# Shaping a nanobody against a Legionella cupin domain protein

The surface covered by this nanobody lay on a cupin domain protein from Legionella spiritensis. It comprised a hydrophobic strand running into a proline- and histidine-rich loop, a neighbouring sheet with charged side chains, and the acidic end of the chain. All structures and binding effects described here were computed, and none was measured.

Target sequence: MMKCVPKPHHLVVDSRLVLCTMRSYRELAVANHMFPEMIKNMEKVNLEQFSFYQPSSKAFITFTEIPKGAIIPPHTHQNPVCNYLVSGKLEVEFEQTKKIINAGEWFEIIIGQSHALKCLEEASMIEVWPDGIDE

Starting nanobody: QVQLVESGGGLVQAGGSLRLSCAASGYTDSIAIMGWFRQAPGKEREGVAAMDLIDGSTLYADSVKGRFTISRDKGKNTVYLQMDSLKPEDTATYYCAAGTRRRSYFFYDHWGQGTQVTVSS

The two are predicted to dock like this:
């Protein structure tokens, strides 16, 4: 499985160039530990020393257990979802691109995005549906 | 209630072919997915092939891709697993499974009794 670093940048030179290059490297490192866009697009409540993302009253959360060997063919959703894999290992196929999802990783499914799933190691997952779960 | 009946298992030589059938009966109107799973002695059950009965899309385990083909009758009540280029590693009990789509989830709510496939070297 590969955790991709999406933006290769340089780490050097003057303070702003170094910050830009270091920022891109730092962004990649911080992005590995940041919430996905669907969470970050929620209402953000800023307090002096910390902030949190507040879901709307429409939001729905599930806690899903997936047995090893489960296979789900390509399908789509009517509402977006972001998933956090607590344990296990999944292979998620988006049209013609496969991604391995390891424990501690997020993956997002936007409206109409075709995806299929194979459970490679028995899994537990938190699903956050910012606009509600499909009916 | 939904009932699933598999048939077509048996003994076959390596390199050979076999076709499994799974007939669904009962309250089948809500069935949205059908699939084939297998379990060899001492191993966990694993998905082999699955079909979304709404749009016909399929998914295969990497170990069988290109050798096995899931297909269905026009009425969506029977699915088949065509197994070509069989290997001794394909020896297992093969189960048909079917289920519903509730919201965003496919559930394999119903399982057949299994049919044995044995591939001799």
């Amino acid at each position: 499985m590969m955790k991709c670093v999406p933006k290769p940048h340089h780490l050097v030179v003057d303070s702003r160039l170094v910050l830009c290059t270091m920022r891109s490297y730092r962004e990649l490192a911080v992005a590995n530990h940041m919430f996905p866009e669907m969470i970050k697009n929620m209402e953000k409540v800023n307090l002096e020393q910390f902030s949190f993302y507040q879901p709307s009253s429409k939001a729905f959360i599930t806690f899903t257990e997936i047995p090893k060997g489960a296979i789900i063919p390509p399908h789509t959703h009517q509402n977006p979802v972001c998933n956090y894999l607590v344990s296990g290992k999944l292979e998620v196929e988006f049209e013609q691109t496969k991604k391995i999802i390891n424990a501690g990783e997020w993956f997002e499914i936007i409206i109409g995005q075709s995806h299929a799933l194979k459970c490679l190691e028995e899994a537990s997952m938190i699903e956050v549906w910012p606009d509600g779960i499909d009916e | 209630q939904v009932q699933l009946v598999e048939s077509g298992g048996g003994l076959v030589q390596a390199g050979g072919s076999l076709r499994l059938s799974c007939a669904a009966s009962g309250y089948t109107d809500s069935i949205a997915i059908m699939g084939w799973f297998r379990q060899a002695p001492g191993k966990e059950r694993e998905g082999v092939a699955a079909m979304d009965l709404i749009d016909g899309s399929t998914l295969y385990a990497d170990s069988v891709k290109g050798r096995f083909t899931i297909s269905r009758d026009k009425g969506k009540n029977t699915v088949y697993l065509q197994m070509d280029s069989l290997k001794p590693e394909d020896t297992a009990t093969y189960y048909c499974a079917a289920g519903t789509r509730r919201r965003s989830y496919f559930f394999y709510d119903h399982w057949g009794q299994g049919t044995q496939v044995t591939v001799s070297s």

Residues are numbered sequentially along each chain, without an antibody numbering scheme. At the start, the binder's CDR1 and CDR2 loops lay against the target stretch from I71 to P74. CDR3 reached from that stretch across the target's H75 and H77 to E127, W129, I133 and D134, while the framework added backbone hydrogen bonds and salt bridges. Each trial made one substitution in the best design so far and was compared with it.

## CDR3 along the histidine loop and tail

In trial 1, F to Y at position 106 underperformed in silico. Both rings rested on the target's I72 and H75, but the binder's R101 lost its packing against H75. The added hydroxyl found no hydrogen-bond partner, so it may have brought polarity to a snug site without compensation.

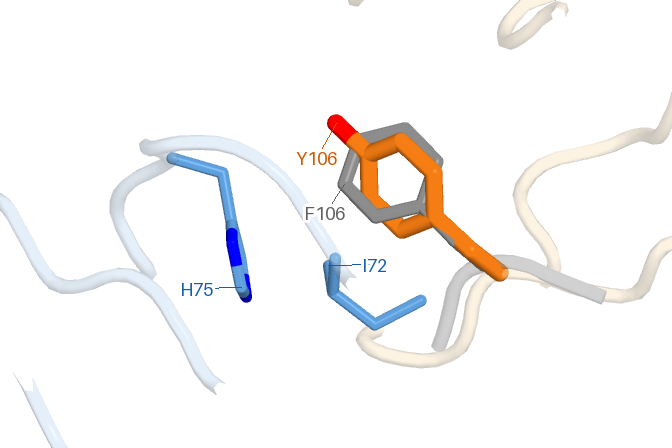
F to Y at position 106 beside target I72 and H75, with the old side chain gray, the new one orange and target residues blue. In every panel, a dashed line is a polar contact in that particular model; a bond that most other predictions lack is treated as absent in the text.

Trial 2, R to S at position 103, was predicted to be harmless but no improvement, and R stayed. Arginine had lain against the target's I133 and D134; serine kept the I133 contact and hydrogen-bonded to target E127. Nearby, the binder's S104 traded a side-chain hydrogen bond with target H77 for backbone bonds to H75 and H77. Gains and losses apparently balanced.

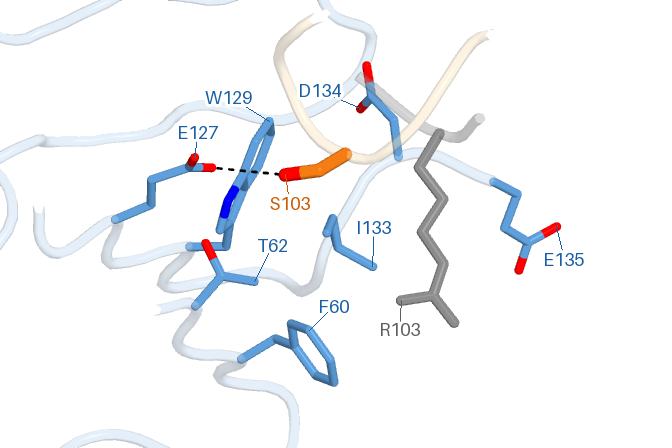
R to S at position 103, with target residues including E127, I133 and D134.

## CDR1 and CDR2 around the proline pair

I to Y at position 33 was predicted to be harmful in trial 3. Isoleucine had touched the target's P73, and tyrosine reached I72 as well. However, the binder's L59 lost contact with P73, and its S57 and S104 lost hydrogen bonds to target P74 and H77. The larger ring probably gained its contact by displacing its neighbours.

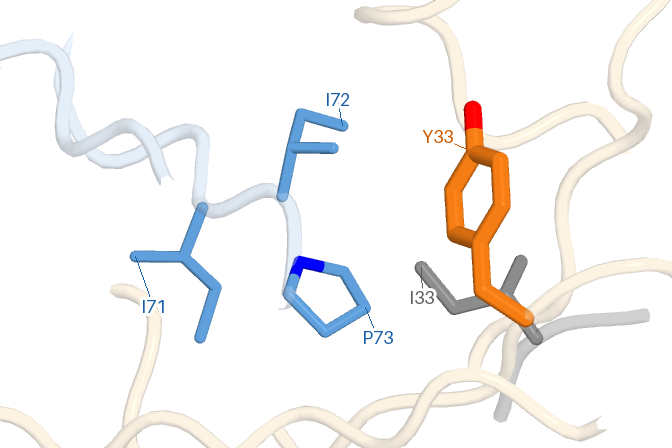
I to Y at position 33, with target I71, I72 and P73.

Trial 4 changed S to G at position 57, which made little difference in silico and was not retained. Serine had packed against the target's P74 and hydrogen-bonded to its backbone, whereas glycine only grazed P73 and P74. That hydrogen bond therefore seemed dispensable.

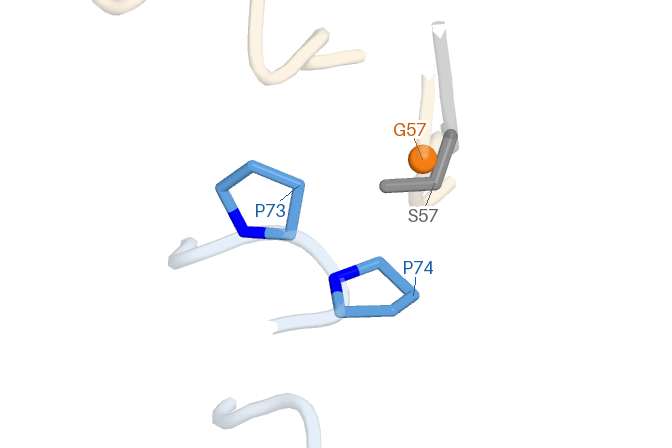
S to G at position 57, with target P73 and P74.

With L to A at position 53, trial 5 outperformed the starting design by a wide margin in silico and became the best design so far. Neither side chain made steady contact with the target. Elsewhere, the binder's framework F37 gained packing against target I71, while its K65 came near the like-charged target K118. These changes do not readily explain so large a gain, although removing bulk may have let CDR2 settle differently.

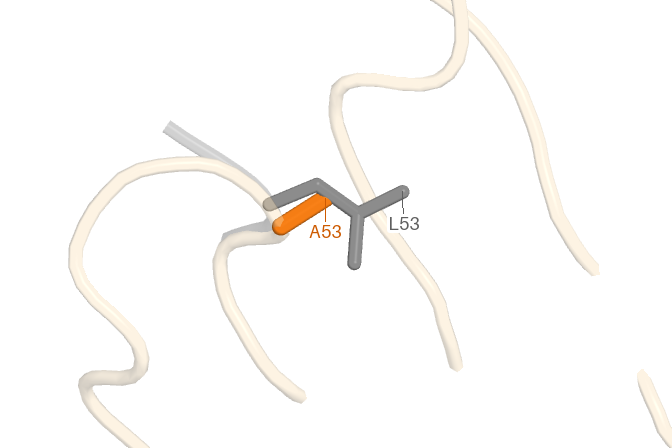
L to A at position 53, with no target residue close enough to be drawn.

## The central strand and adjoining loop

Trial 6, F to T at position 106, was predicted to be very harmful. Phenylalanine had covered the target's I72 and H75, but threonine only brushed I72. The binder also lost the F37 contact with target I71 and the salt bridge from its D62 to target K98. A short, polar side chain was probably unable to fill the space between strand and loop.

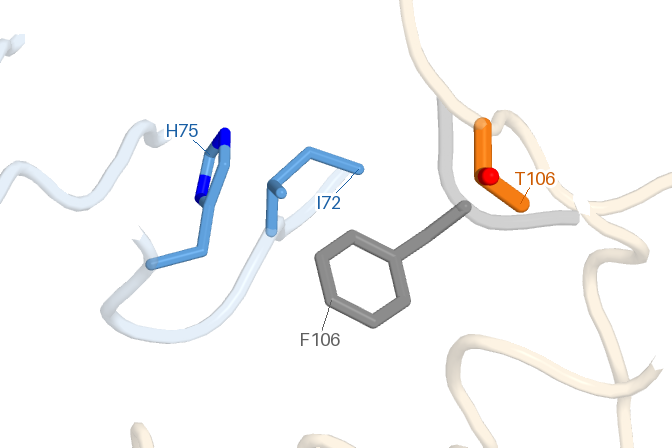
F to T at position 106, with target I72 and H75.

S to T at position 57 underperformed in silico in trial 7. Threonine kept both the packing against target P74 and the hydrogen bond to its backbone, so the contacts offered no clear explanation. Its branched side chain may have suited the CDR2 turn less well.

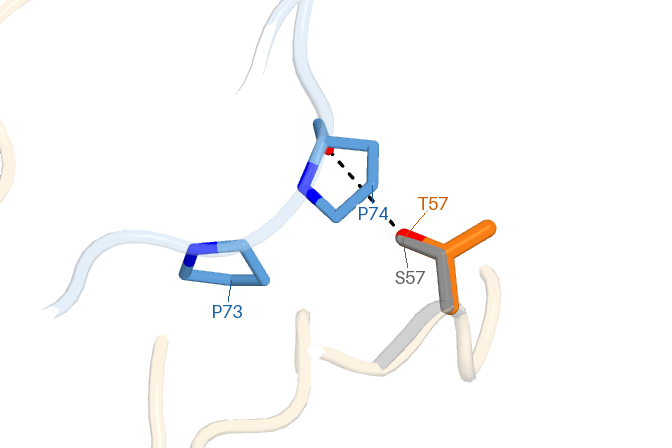
S to T at position 57, with target P73 and P74.

In trial 8, R to T at position 101 underperformed severely in silico. Arginine had lain along the target's H75 and hydrogen-bonded to the backbone of T76, while threonine made no lasting contact. Hydrogen bonds from the binder's S104 to target D134 and from its Y105 to target T62 also disappeared. Arginine's long reach appeared to anchor the surrounding part of CDR3.

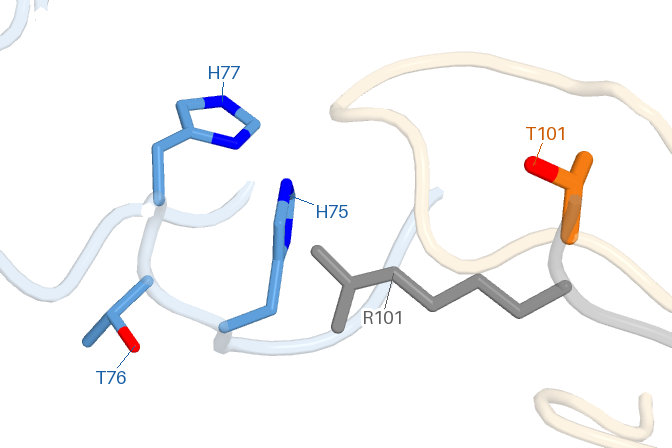
R to T at position 101, with target H75, T76 and H77.

## The sheet face and its flanks

Y to R at position 105, in trial 9, was predicted to be neutral, and Y was kept. Tyrosine had hydrogen-bonded to the target's T62 and E127 and packed against E127 and I133. Arginine preserved the bond to T62, rested against that residue and formed a salt bridge with E127. Charge pairing plausibly made up for the lost aromatic packing.

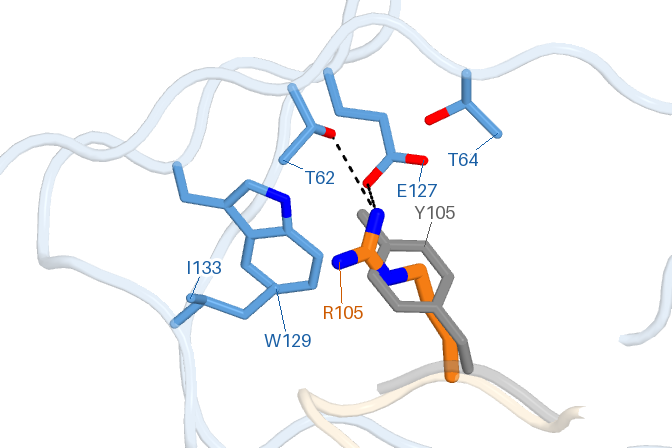
Y to R at position 105, with target residues including T62, E127 and I133.

Trial 10 introduced S to P at position 57, a substitution predicted to be harmless but without benefit, so S remained. Proline still lay against the target's P74 but could not donate serine's hydrogen bond. As with glycine, losing that bond carried no evident cost.

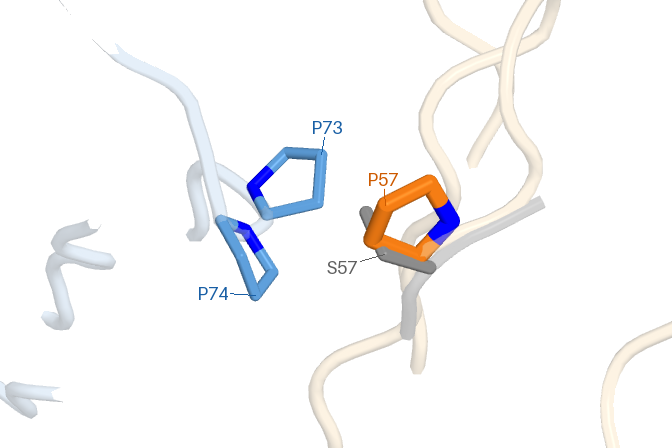
S to P at position 57, with target P73 and P74.

For R to I at position 101, trial 11 gave a strongly harmful prediction. Arginine's contacts with target H75 and T76 vanished, and isoleucine made no stable replacements. Even the binder's F37 and D62 lost their hold on target I71 and K98. Hydrophobic and polar branched residues had now both fared badly, suggesting a need for length and a hydrogen-bonding tip.

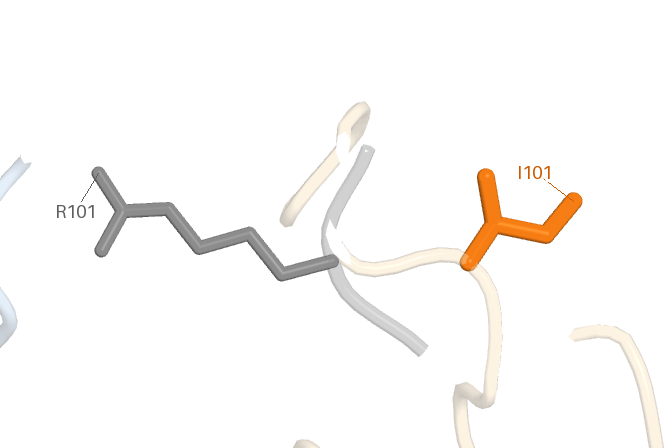
R to I at position 101, with the old binder laid onto the new pose and no target residue close enough to be drawn.

## CDR3 against the acidic end of the chain

Trial 12, R to H at position 103, heavily underperformed in silico. Where arginine had packed against the target's I133 and D134, histidine scarcely reached I133. The binder's S57 also lost its bond to target P74. Lost charge alone seemed an unlikely cause, since serine had been tolerated, but serine had found a new partner and histidine did not.

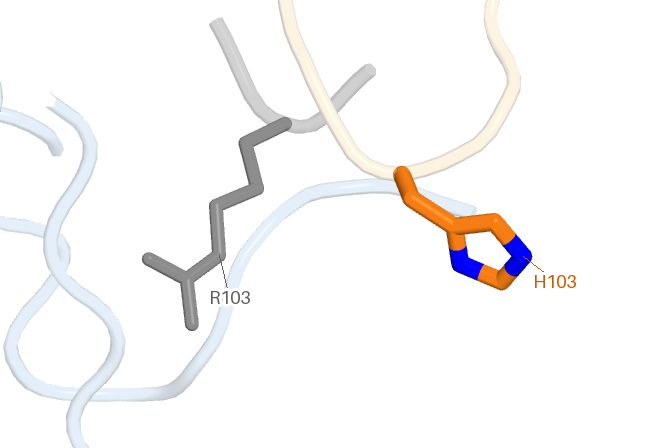
R to H at position 103, with the old binder laid onto the new pose and no target residue close enough to be drawn.

R to Y at position 103 was predicted to be harmful in trial 13, though less so than histidine. Tyrosine retained the packing against target I133 but gave up D134. A rigid ring may have been unable either to follow the tail as arginine did or to tuck toward target E127 as serine did.

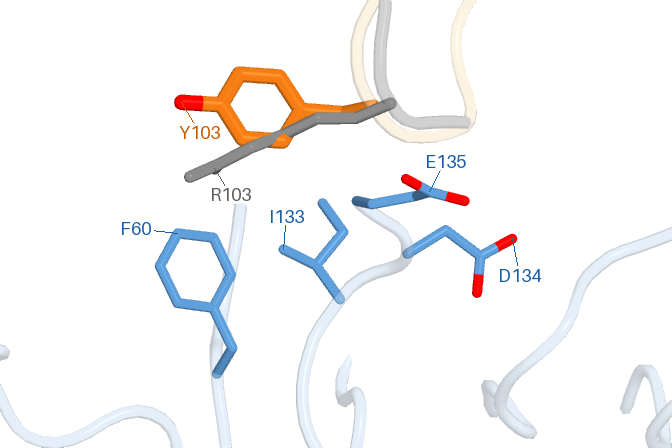
R to Y at position 103, with target F60, I133, D134 and E135.

In trial 14, Y to I at position 105 underperformed in silico. Isoleucine lost tyrosine's hydrogen bonds to the target's T62 and E127 and made only glancing contact with I133. The binder's S104 also shifted its packing from target W129 to D134. Set beside the arginine result, this suggested that a polar group able to reach E127 mattered more than hydrophobicity.

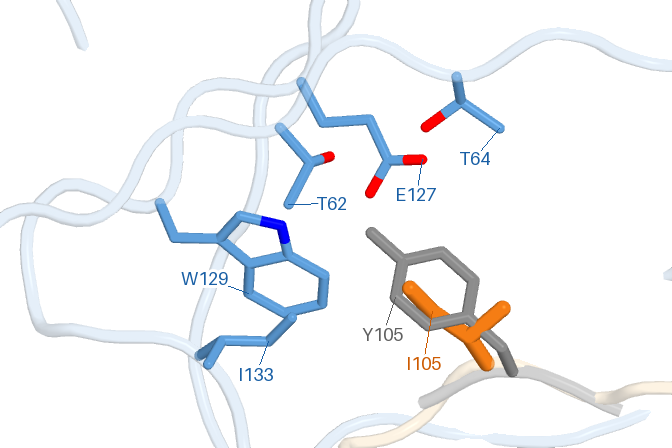
Y to I at position 105, with target residues including T62, E127 and I133.

## Polar and nonpolar contacts across the site

Trial 15, D to N at position 52, was predicted to be helpful and joined A53 in the best design so far. In the preceding design, aspartate had only skimmed the target's P73 and P74. Asparagine packed against P73 and hydrogen-bonded to the P74 backbone. Proline's backbone offers only a carbonyl acceptor, which an amide can donate to and a charged carboxylate cannot, and this probably explains the gain. Further off, the binder's R101 gained a hydrogen bond to target H77, and its S104 engaged target I133 and the D134 backbone.

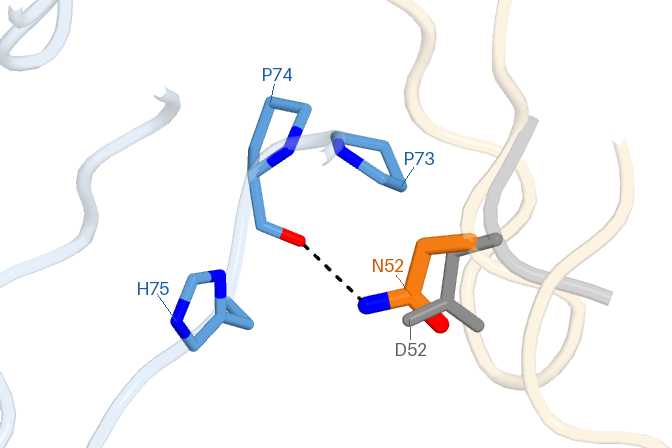
D to N at position 52, with target P73, P74 and H75.

Y to K at position 105 performed about equally in silico in trial 16 and was not adopted. Lysine replaced tyrosine's hydrogen bonds and packing with a salt bridge to target E127, while the binder's R103 gained a backbone hydrogen bond to target E135. Engaging E127 was the feature shared by every tolerated residue here.

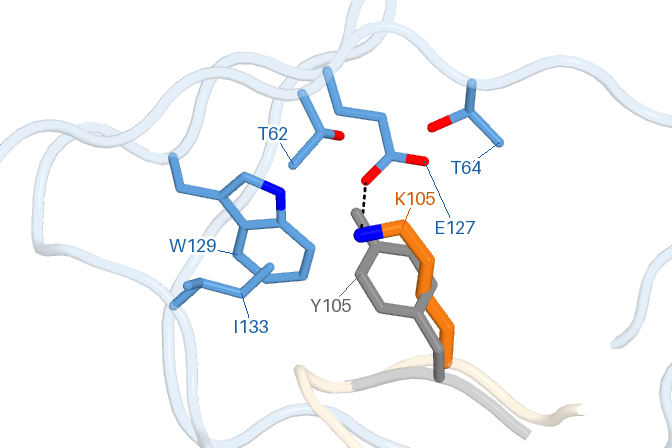
Y to K at position 105, with target residues including T62, E127 and I133.

In trial 17, A to D at position 50 was predicted to be very harmful. Alanine had nestled against the target's I71 and P73. With aspartate, the binder could not be placed reliably, so its contacts were unknown. Forcing a larger, charged group against this nonpolar patch was the likely difficulty.

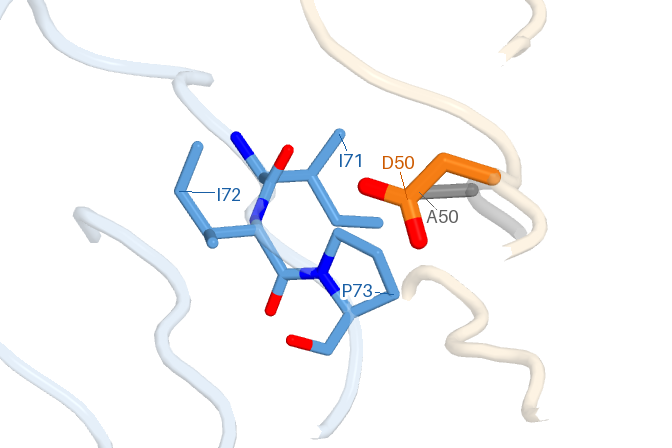
A to D at position 50, with the variant laid onto the earlier design's pose beside target I71, I72 and P73.

F to I at position 106 underperformed in silico in trial 18. Isoleucine kept phenylalanine's contact with target H75 but lost I72. The binder's N52 also left target P73, and its R101 and S104 lost hydrogen bonds to target H77 and D134. Hydrophobicity alone seemed insufficient without the breadth of a ring.

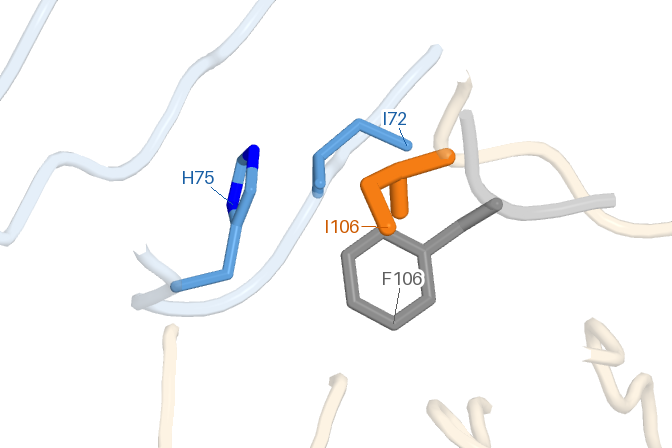
F to I at position 106, with target I72 and H75.

## The resulting complex

The overall best design came from trial 15 and carried L to A at position 53 and D to N at position 52. It far outperformed the starting nanobody in silico, and its interface was predicted with confidence.

Final nanobody: QVQLVESGGGLVQAGGSLRLSCAASGYTDSIAIMGWFRQAPGKEREGVAAMNAIDGSTLYADSVKGRFTISRDKGKNTVYLQMDSLKPEDTATYYCAAGTRRRSYFFYDHWGQGTQVTVSS

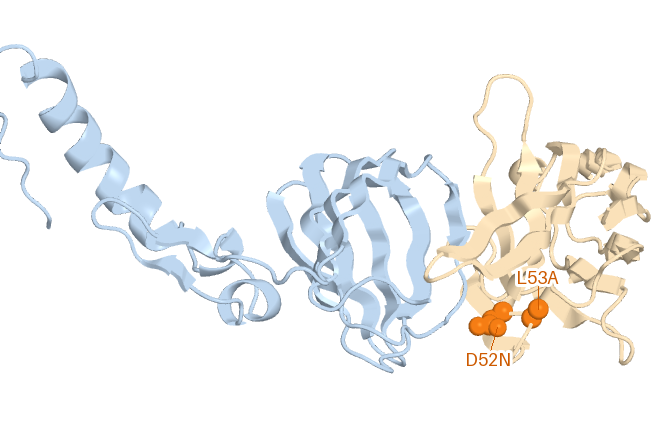
The whole final complex, with the target pale blue, the binder pale orange and side chains that differ from the start as orange spheres.

## What the target asks of a binder

Against the target's I71 to P74, the predictions favored compact nonpolar residues at binder positions 33 and 50 and a neutral hydrogen-bond donor at 52. Alanine was preferred to leucine at 53, apparently through an indirect effect. Position 57 accepted serine, glycine or proline. The framework contacts of binder F37, G47, L59, Y60 and D62 were present in the final model but never tested by substitution.

In CDR3, the predictions favored arginine at 101 to reach the target's histidine loop and phenylalanine at 106 to span target I72 and H75. Position 105 called for a long polar or basic side chain directed at target E127, and position 103 accepted arginine or serine. The untested binder S104 held target W129, I133 and D134.

The substitutions predicted to be harmful marked what to avoid: a bulky ring at 33, an acid at 50, threonine at 57, short branched residues at 101, 105 or 106, rings at 103, and an added hydroxyl on the ring at 106.